# Side-chain swaps in a minibinder against mitomycin resistance protein

Target, mitomycin resistance protein: MPKSSTGTALWPAAKAATKAASAEDCQQLRQIPNVGPAMVKDFGLLGIRTPDDLVGADAFALYQRLCTLTMQRHDPCVLDTFMAAVDFMNGAAPRDWWRYTPQRKAQYPGI

Starting minibinder, 68 residues: GPPPYDEEEVRREMLAQLEAAGDADDEAFDIAFAIFVGGDGSDDPEARARYRRLKERVRAEWRRRRAA

Computed backbone of the complex, before any changes:
């Protein structure tokens, strides 16, 4: 076996789980900090297929659209998670989604 | 059918997130789990049982880490 070959296991694209450190390194939605399997499904409903689809997106508009498409009021923390994902894809460092809760409560107090 | 997620990946990521929060309570745990994993909406009773066992396992591990 060659000594210089990478030790990286071959992963199916659906199973690539390592979180990206920056937007530039992010090739799959699942690699975005805070994004789990449920959110990838929600992004699919919204027509968001790749991380680049979030660049310049409006997190509140995404949240409102999700509620409309699913005919339900989602927990407002879903918006916090969208804020974190959009912020990250626009170049911010990784941040846990609950760090966005104070901003969300200030900007959208009635949701 | 197989679950829509890798259970060990969910466990690891949820525990890391909850430990980083520092002061999450059981309500915060329920919200975070639902946001990350989704709800227990499967029609398959075995899938529902697996979901509940995973959630209970993660909650118990989180509580132990908080108490330590």
């Amino acid at each position: 076996m060659p000594k210089s070959s990478t030790g990286t296991a071959l992963w199916p694209a659906a199973k690539a789980a390592t979180k990206a450190a920056s937007a530039e390194d992010c090739q799959q939605l699942r690699q975005i900090p805070n994004v789990g399997p449920a959110m990838v499904k929600d992004f699919g409903l919204l027509g968001i297929r790749t991380p680049d689809d979030l660049v310049g997106a409006d997190a509140f508009a995404l949240y409102q659209r999700l509620c409309t498409l699913t005919m339900q009021r989602h927990d407002p923390c879903v918006l916090d998670t969208f804020m974190a994902a959009v912020d990250f894809m626009n170049g911010a460092a990784p941040r846990d989604w609950w760090r966005y809760t104070p901003q969300r409560k200030a900007q959208y107090p009635g949701i | 059918g197989p679950p829509p997620y890798d259970e060990e990946e969910v466990r690891r990521e949820m525990l890391a997130q909850l430990e980083a929060a520092g002061d999450a309570d059981d309500e915060a745990f329920d919200i975070a789990f639902a946001i990350f994993v989704g709800g227990d909406g499967s029609d398959d009773p075995e899938a529902r049982a697996r979901y509940r066992r995973l959630k209970e396992r993660v909650r118990a591990e989180w509580r132990r880490r908080r108490a330590a």

## The site

All structures and binding outcomes described here were computed, and none was measured.

The site combined a basic pair, K19 and R30, a loop running into a helix from V35 to A38, and a largely nonpolar surface at C77, W97 and W98. On the binder's first helix, E9 and E13 formed salt bridges to the basic region, while Q17 and A21 lay against target W98. On its second helix, I31 and I35 met target C77, and binder F36 covered target R30 and V35 to P37. Binder Y5 reached target P37 from a loop.

Every swap was made in the binder, and each round was compared with its parent, the best design up to that point.

## Round 1: E13Y/Q17W/A21I/I31P

When it came to E13Y/Q17W/A21I/I31P, predicted binding got much worse. In the parent, E13 paired with target K19 and R30, while the other swapped residues met target W98 or C77. The variant had no reliable placement. Lost charge, added bulk and a proline within a helix were all plausible causes, but could not be separated.

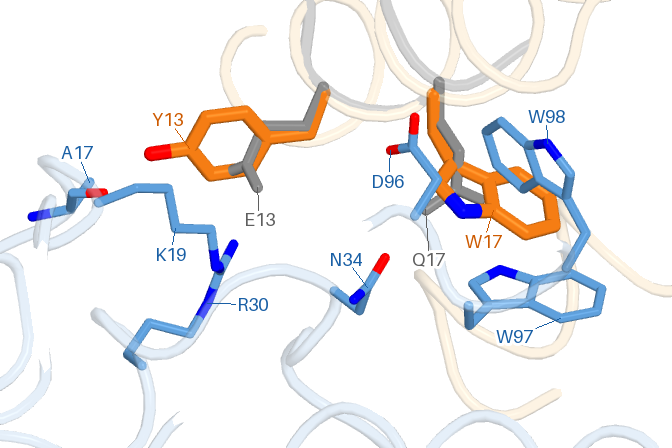
Binder swaps Q17W and E13Y, with old side chains in gray, new ones in orange, and target residues including K19, R30 and W98 in blue. Only one of the repeated predictions is pictured each time, with dashes for its possible hydrogen bonds; only those that persist from model to model count as bonds in the text.

## Round 2: A20S

With A20S, the modelled complex seemed about as tightly bound as before. Binder A20, on the first helix, had only grazed target D96 and W98; serine hydrogen-bonded to the former and rested against the latter. Meanwhile, binder E13 lost its salt bridges to target K19 and R30, so gains and losses may have cancelled. The swap was not kept.

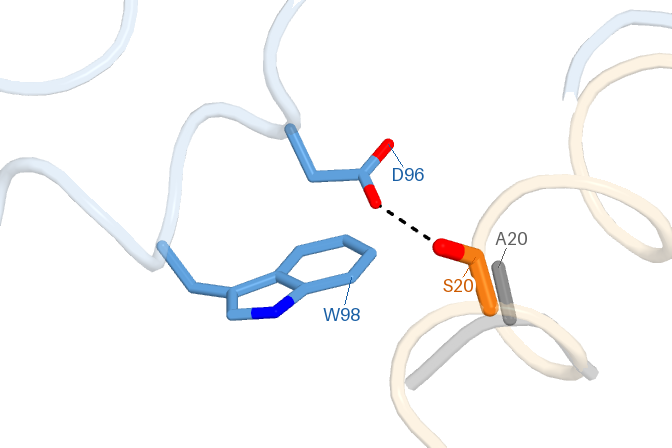
Binder swap A20S beside target D96 and W98.

## Round 3: E13R/A24G

According to the prediction, the E13R/A24G variant bound far more weakly than the parent. Its position on the target was uncertain. Arginine reversed the charge facing target K19 and R30, which suggested repulsion. Binder A24 had made no lasting contact, but glycine could also have loosened its loop.

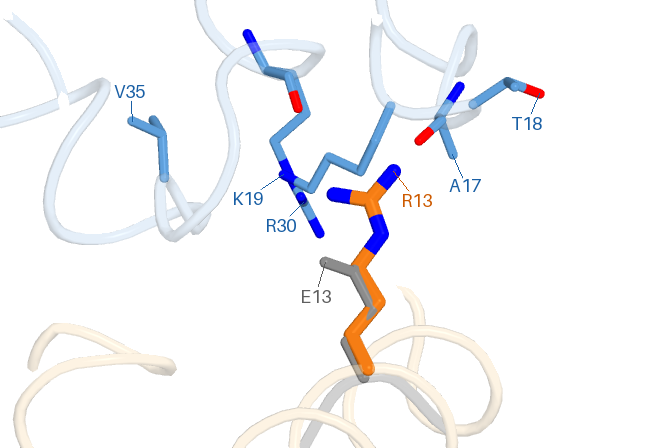
Binder swap E13R with target T18, K19 and R30.

## Round 4: Y5P

If Y5P was made, binding was expected to be much poorer. The binder's tyrosine had lain against target P37, and no dependable complex emerged without it. Aromatic rings associate well with proline rings, so the swap may have removed a useful contact while also constraining the binder's loop.

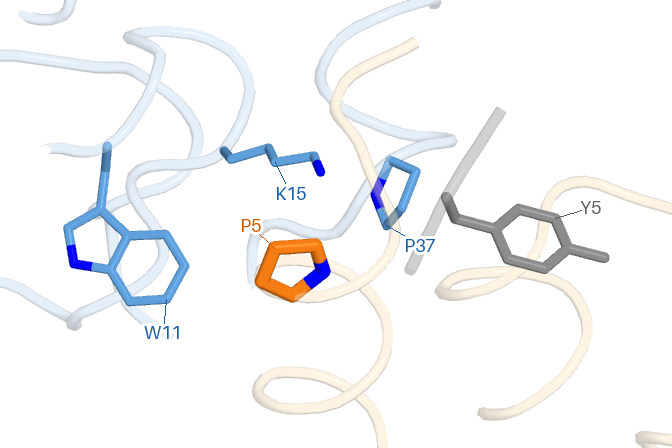
Binder swap Y5P with target W11, K15 and P37.

## Round 5: E9W

In the case of E9W, computed binding fell sharply. Binder E9 had touched target A17 and formed a salt bridge with target R30. The new contacts could not be established, but a bulky, neutral indole was probably a poor substitute for a carboxylate facing arginine.

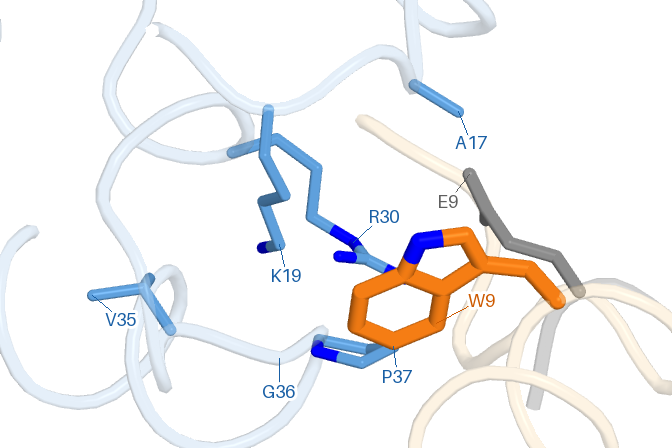
Binder swap E9W near target A17, K19 and R30.

## Round 6: A20V/A21V/I35L/F36W

With A20V/A21V/I35L/F36W, the predicted complex seemed far more loosely bound. The binder's alanines had sat by target W98, its I35 against target C77 and W97, and its F36 over target R30 and V35 to P37. The replacements were all hydrophobic, yet no convincing arrangement resulted. Size or shape may have been at fault, though no single swap could be blamed.

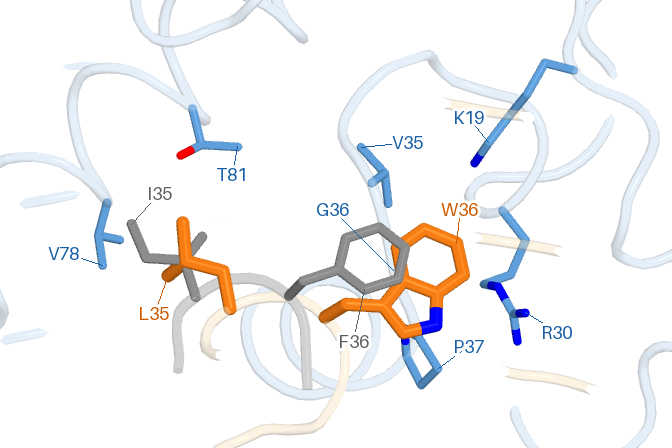
Binder swaps F36W and I35L among target R30, V35, P37, V78 and T81.

## Round 7: A32F/F36Y

The prediction had the A32F/F36Y variant binding far better than the parent, and both swaps were carried forward. On the binder's second helix, A32 had scarcely reached target W97, whereas phenylalanine lay against both W97 and W98. Binder Y36 kept the contact with target V35 to P37 and a backbone hydrogen bond to target A38. It no longer rested on target R30, but met N34 and hydrogen-bonded to K19.

Filling the space beside the tryptophans with an aromatic ring was a plausible source of the gain, although neither swap was tested alone. The improvement came despite the loss of binder E13's salt bridges.

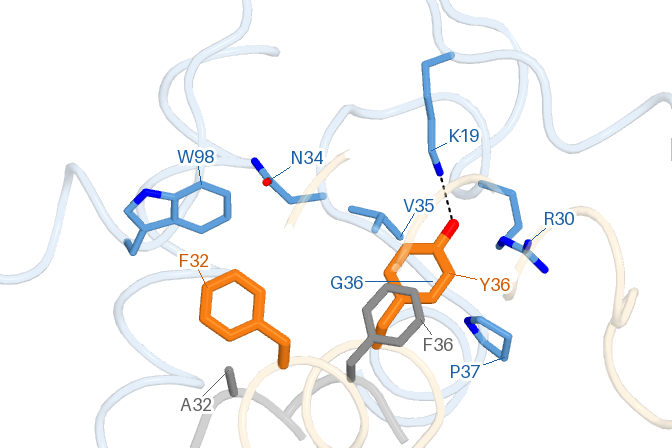
Binder swaps F36Y and A32F with target K19, N34, P37 and W98.

## Round 8: E9I

Once E9I was made, predicted binding was much poorer. Isoleucine could not maintain the salt bridge from binder E9 to target R30, and the variant found no clear seat. Together with E9W, this suggested that the position needed its charge more than hydrophobic surface.

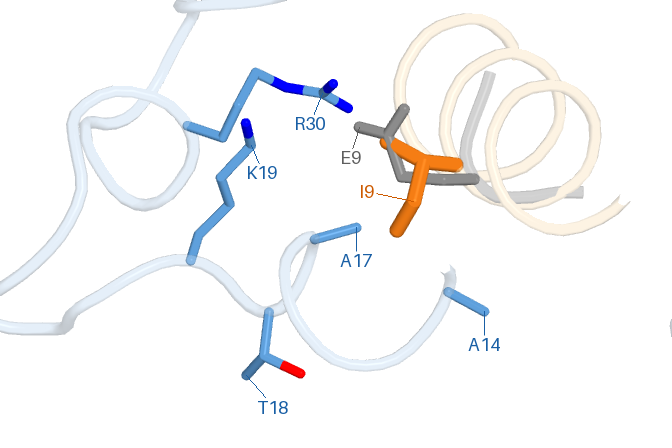
Binder swap E9I near target A17, K19 and R30.

## Round 9: G1M/E9S/Y36L/V37F

As for G1M/E9S/Y36L/V37F, modelled binding got much worse, leaving the new contacts unresolved. Binder G1 had made no stable contact, and binder V37 had only brushed target A38. The likelier costs were the loss of the acid facing target R30 and of the ring covering target N34 to P37, but their shares were unknown.

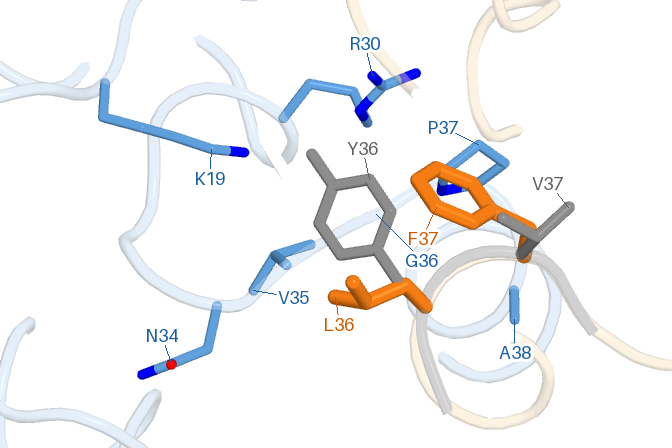
Binder swaps Y36L and V37F along target N34 to A38.

## Round 10: D6N/V37F

With D6N/V37F, the computed complex seemed much looser, and its geometry was doubtful. Binder D6, in a loop, had skimmed target A13 and A14, as binder V37 had target A38. Such light contacts did not explain the large loss; the missing charge and the added bulk both remained candidates.

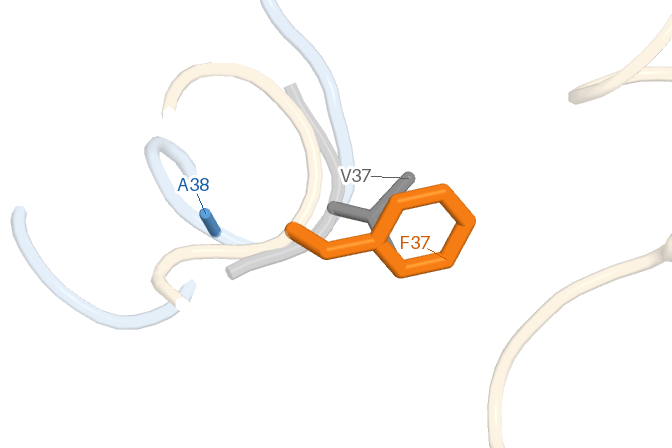
Binder swap V37F beside target A38.

## Round 11: P2R/Y5F

By prediction, the P2R/Y5F variant bound far less well than the parent and could not be placed with confidence. Binder P2 had no regular partner, while binder Y5 leaned on target P37. Since phenylalanine preserved the ring, the cost might have come from the missing hydroxyl or from a more flexible, more positive N-terminus.

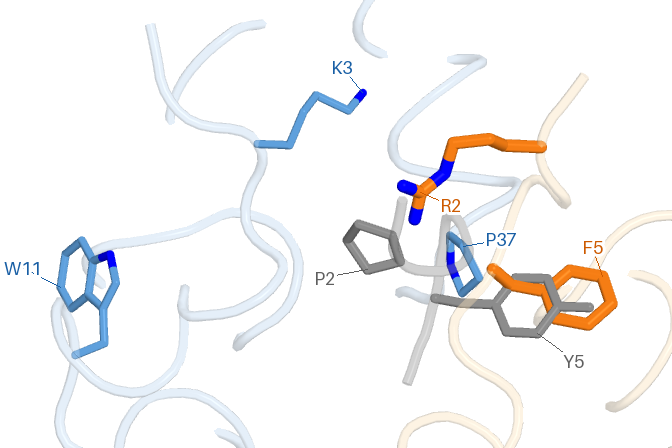
Binder swaps Y5F and P2R with target K3, W11 and P37.

## Round 12: P3M/I31L/F32W/G38F

If P3M/I31L/F32W/G38F was introduced, binding was expected to be far weaker. Of these binder residues, only F32 had been firmly engaged, against target W97 and W98. Binder I31 and G38 had made glancing contacts, and P3 none that persisted. No trustworthy complex was obtained. The larger ring at position 32 may have fitted badly, or the loop at position 38 may have needed glycine's flexibility.

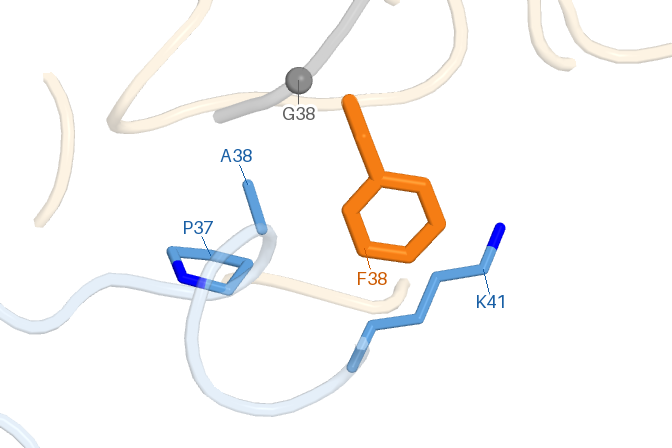
Binder swap G38F near target P37, A38 and K41.

## Round 13: D6H

When it came to D6H, predicted binding dropped steeply, with no well-defined binding mode. The slight contact of binder D6 with target A13 and A14 offered little explanation. Both replacements tried here removed a negative charge, which hinted at a role in electrostatics or loop shape, although only histidine was tested alone.

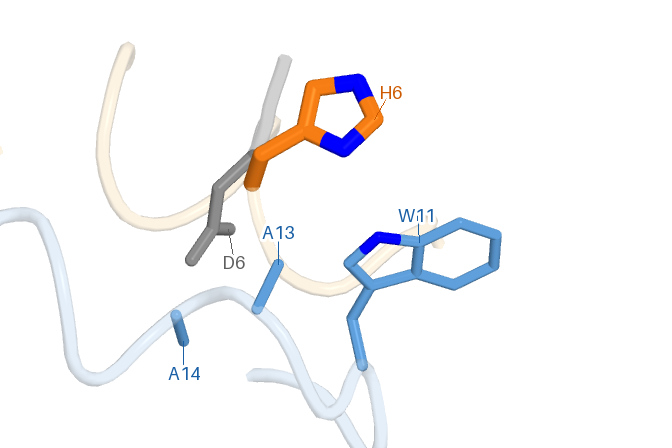
Binder swap D6H with target W11, A13 and A14.

## Round 14: F32Y

With F32Y, the modelled complex seemed much less tightly bound. The ring still lay against target W97 and W98, and binder Y36 even gained a hydrogen bond to target R30, so the contacts did not account for the result. One possibility was that the new hydroxyl gave up water beside the tryptophans without finding a partner.

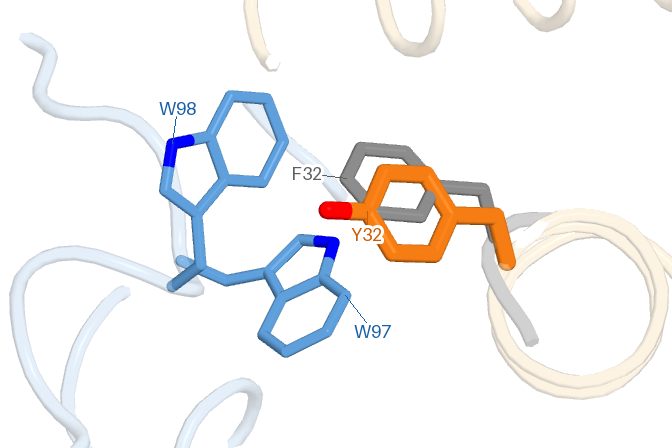
Binder swap F32Y beside target W97 and W98.

## Round 15: E8D

According to the prediction, the E8D variant bound better than the parent, and it became the new parent. The swap shortened an acidic side chain on the binder's first helix while preserving its charge. Neither residue held a steady contact with the target, so any benefit was presumably indirect.

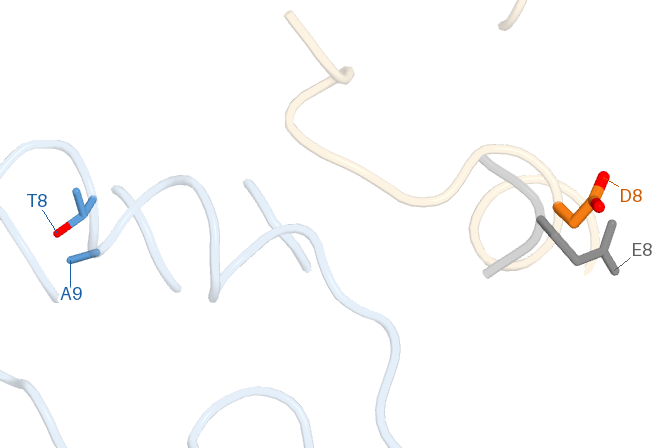
Binder swap E8D with target T8 and A9.

## Round 16: A20V/I35M/Y36W/G38P

Once A20V/I35M/Y36W/G38P was made, binding was expected to be much poorer. In the parent, A20 now rested on target W98, and binder I35 on target C77, V78, T81 and W97. Binder Y36 covered target N34 to P37 and hydrogen-bonded to R30, while binder G38 just reached target A38.

The variant had no credible placement. It shared A20V and a tryptophan at position 36 with round 6, which cast suspicion on both, but proline could equally have distorted the loop.

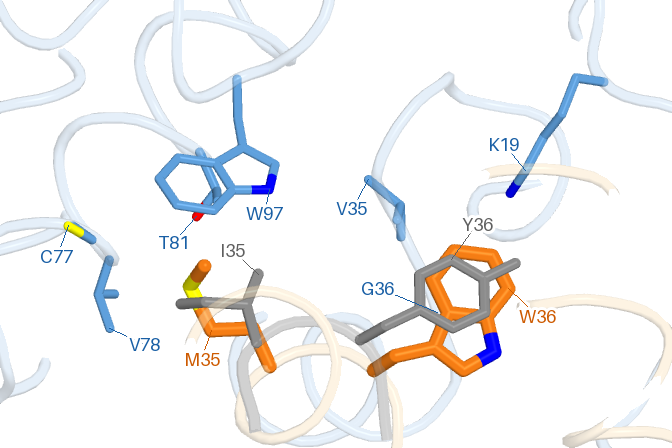
Binder swaps Y36W and I35M among target V35, G36, C77, T81 and W97.

## Round 17: D26E/I35M/Y36F/R66K

In the case of D26E/I35M/Y36F/R66K, computed binding got better, and all four swaps were kept. Binder M35 met target C77, V78, T81 and W97, as isoleucine had. Binder F36 gave up the hydroxyl's hydrogen bond to target R30 and lay against that residue instead, retaining its other contacts. Binder positions 26 and 66, on the second and third helices, had no sustained target contact before or after.

Elsewhere, salt bridges formed from binder E13 to target K19 and from binder D23 to target R99. These, or a closer fit by the flexible methionine, may have helped, but no swap could be credited alone.

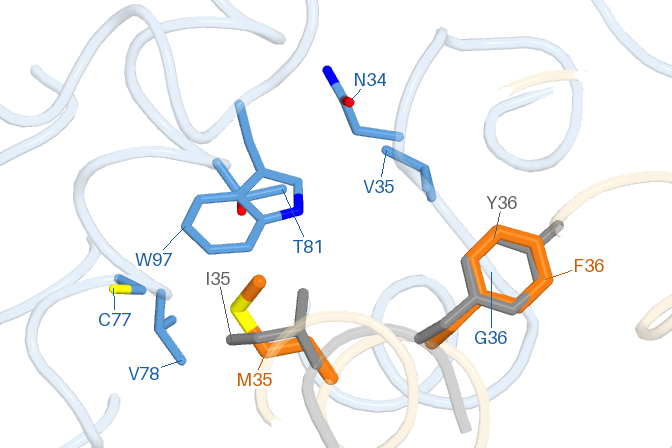
Binder swaps Y36F and I35M among target N34, V35, C77, V78 and W97.

## Round 18: F36H

With F36H, the predicted complex seemed far looser, and its arrangement was uncertain. Binder F36 had spread over target R30 and N34 to P37. Histidine, smaller and more polar, probably covered this surface less well than phenylalanine or tyrosine and cost more to remove from water.

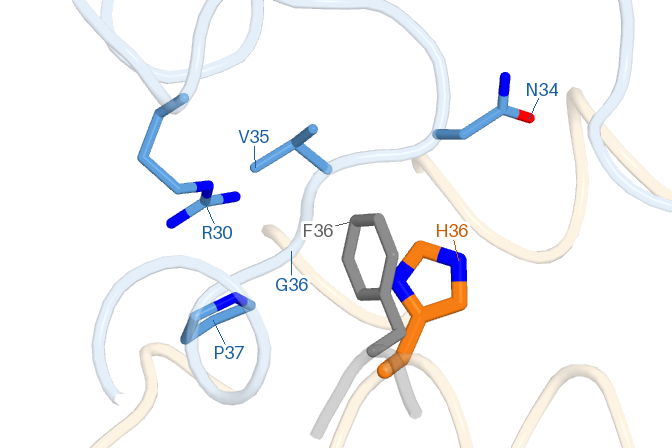
Binder swap F36H with target R30 and N34 to P37.

## Round 19: E13A

The prediction had the E13A variant binding far worse than the parent. Binder E13 had hydrogen-bonded to target T18 and formed salt bridges with K19 and R30; alanine hardly reached K19. Contacts shifted elsewhere too: binder D23 and A24 left target W98, and binder F36 left target R30. New contacts from binder Q17 to the backbone of target N34, and from binder F32 to target W98, did not compensate.

Because E13's salt bridges had lapsed without net harm in rounds 2 and 7, the loss may have reflected overall charge and seating as much as those particular bonds.

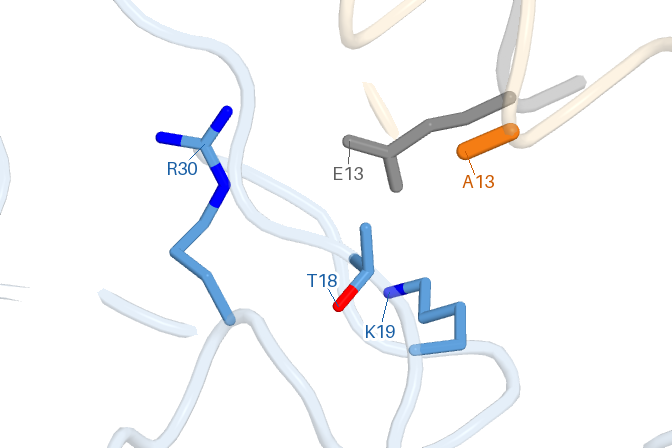
Binder swap E13A with target T18, K19 and R30.

## The resulting design

The best design came from round 17 and was predicted to bind far better than the start. It carried E8D/D26E/A32F/I35M/R66K, with position 36 restored to phenylalanine.

Final sequence: GPPPYDEDEVRREMLAQLEAAGDADEEAFDIFFAMFVGGDGSDDPEARARYRRLKERVRAEWRRRKAA

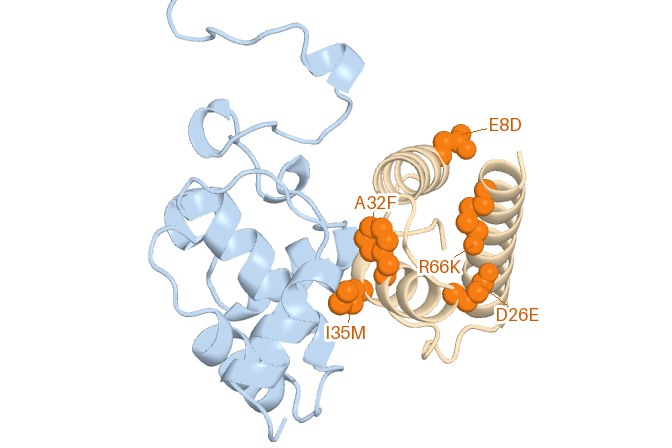
The whole final complex, with the target in pale blue, the binder in pale orange, and side chains that differ from the start as orange spheres.

## What the target wanted from a binder

The predictions favored a hydrophobic face on the binder's second helix: I31 against target C77 and W97, phenylalanine at 32 against target W97, and methionine or isoleucine at 35 over target C77, V78, T81 and W97. Position 36 suited phenylalanine or tyrosine, lying along target N34 to P37 with a backbone hydrogen bond to A38.

Beside that face, they favored glutamates at binder positions 9 and 13, opposite the target's K19 and R30 region, and tyrosine at 5 against target P37, which binder V10 also met. In the final model, binder Q17 hydrogen-bonded to target N34 and D96, binder A21, D23 and A24 gathered around target W98, and binder D23 paired with target R99. Aspartate was preferred at binder positions 6 and 8, for reasons the contacts did not reveal.

Single swaps argued against removing the binder's acids at 6, 9 or 13, and against proline at 5, tyrosine at 32 or histidine at 36. Tryptophan at 32 or 36, phenylalanine at 37 and replacements for binder G38 were disfavored only in combinations, so the case for avoiding them was less certain.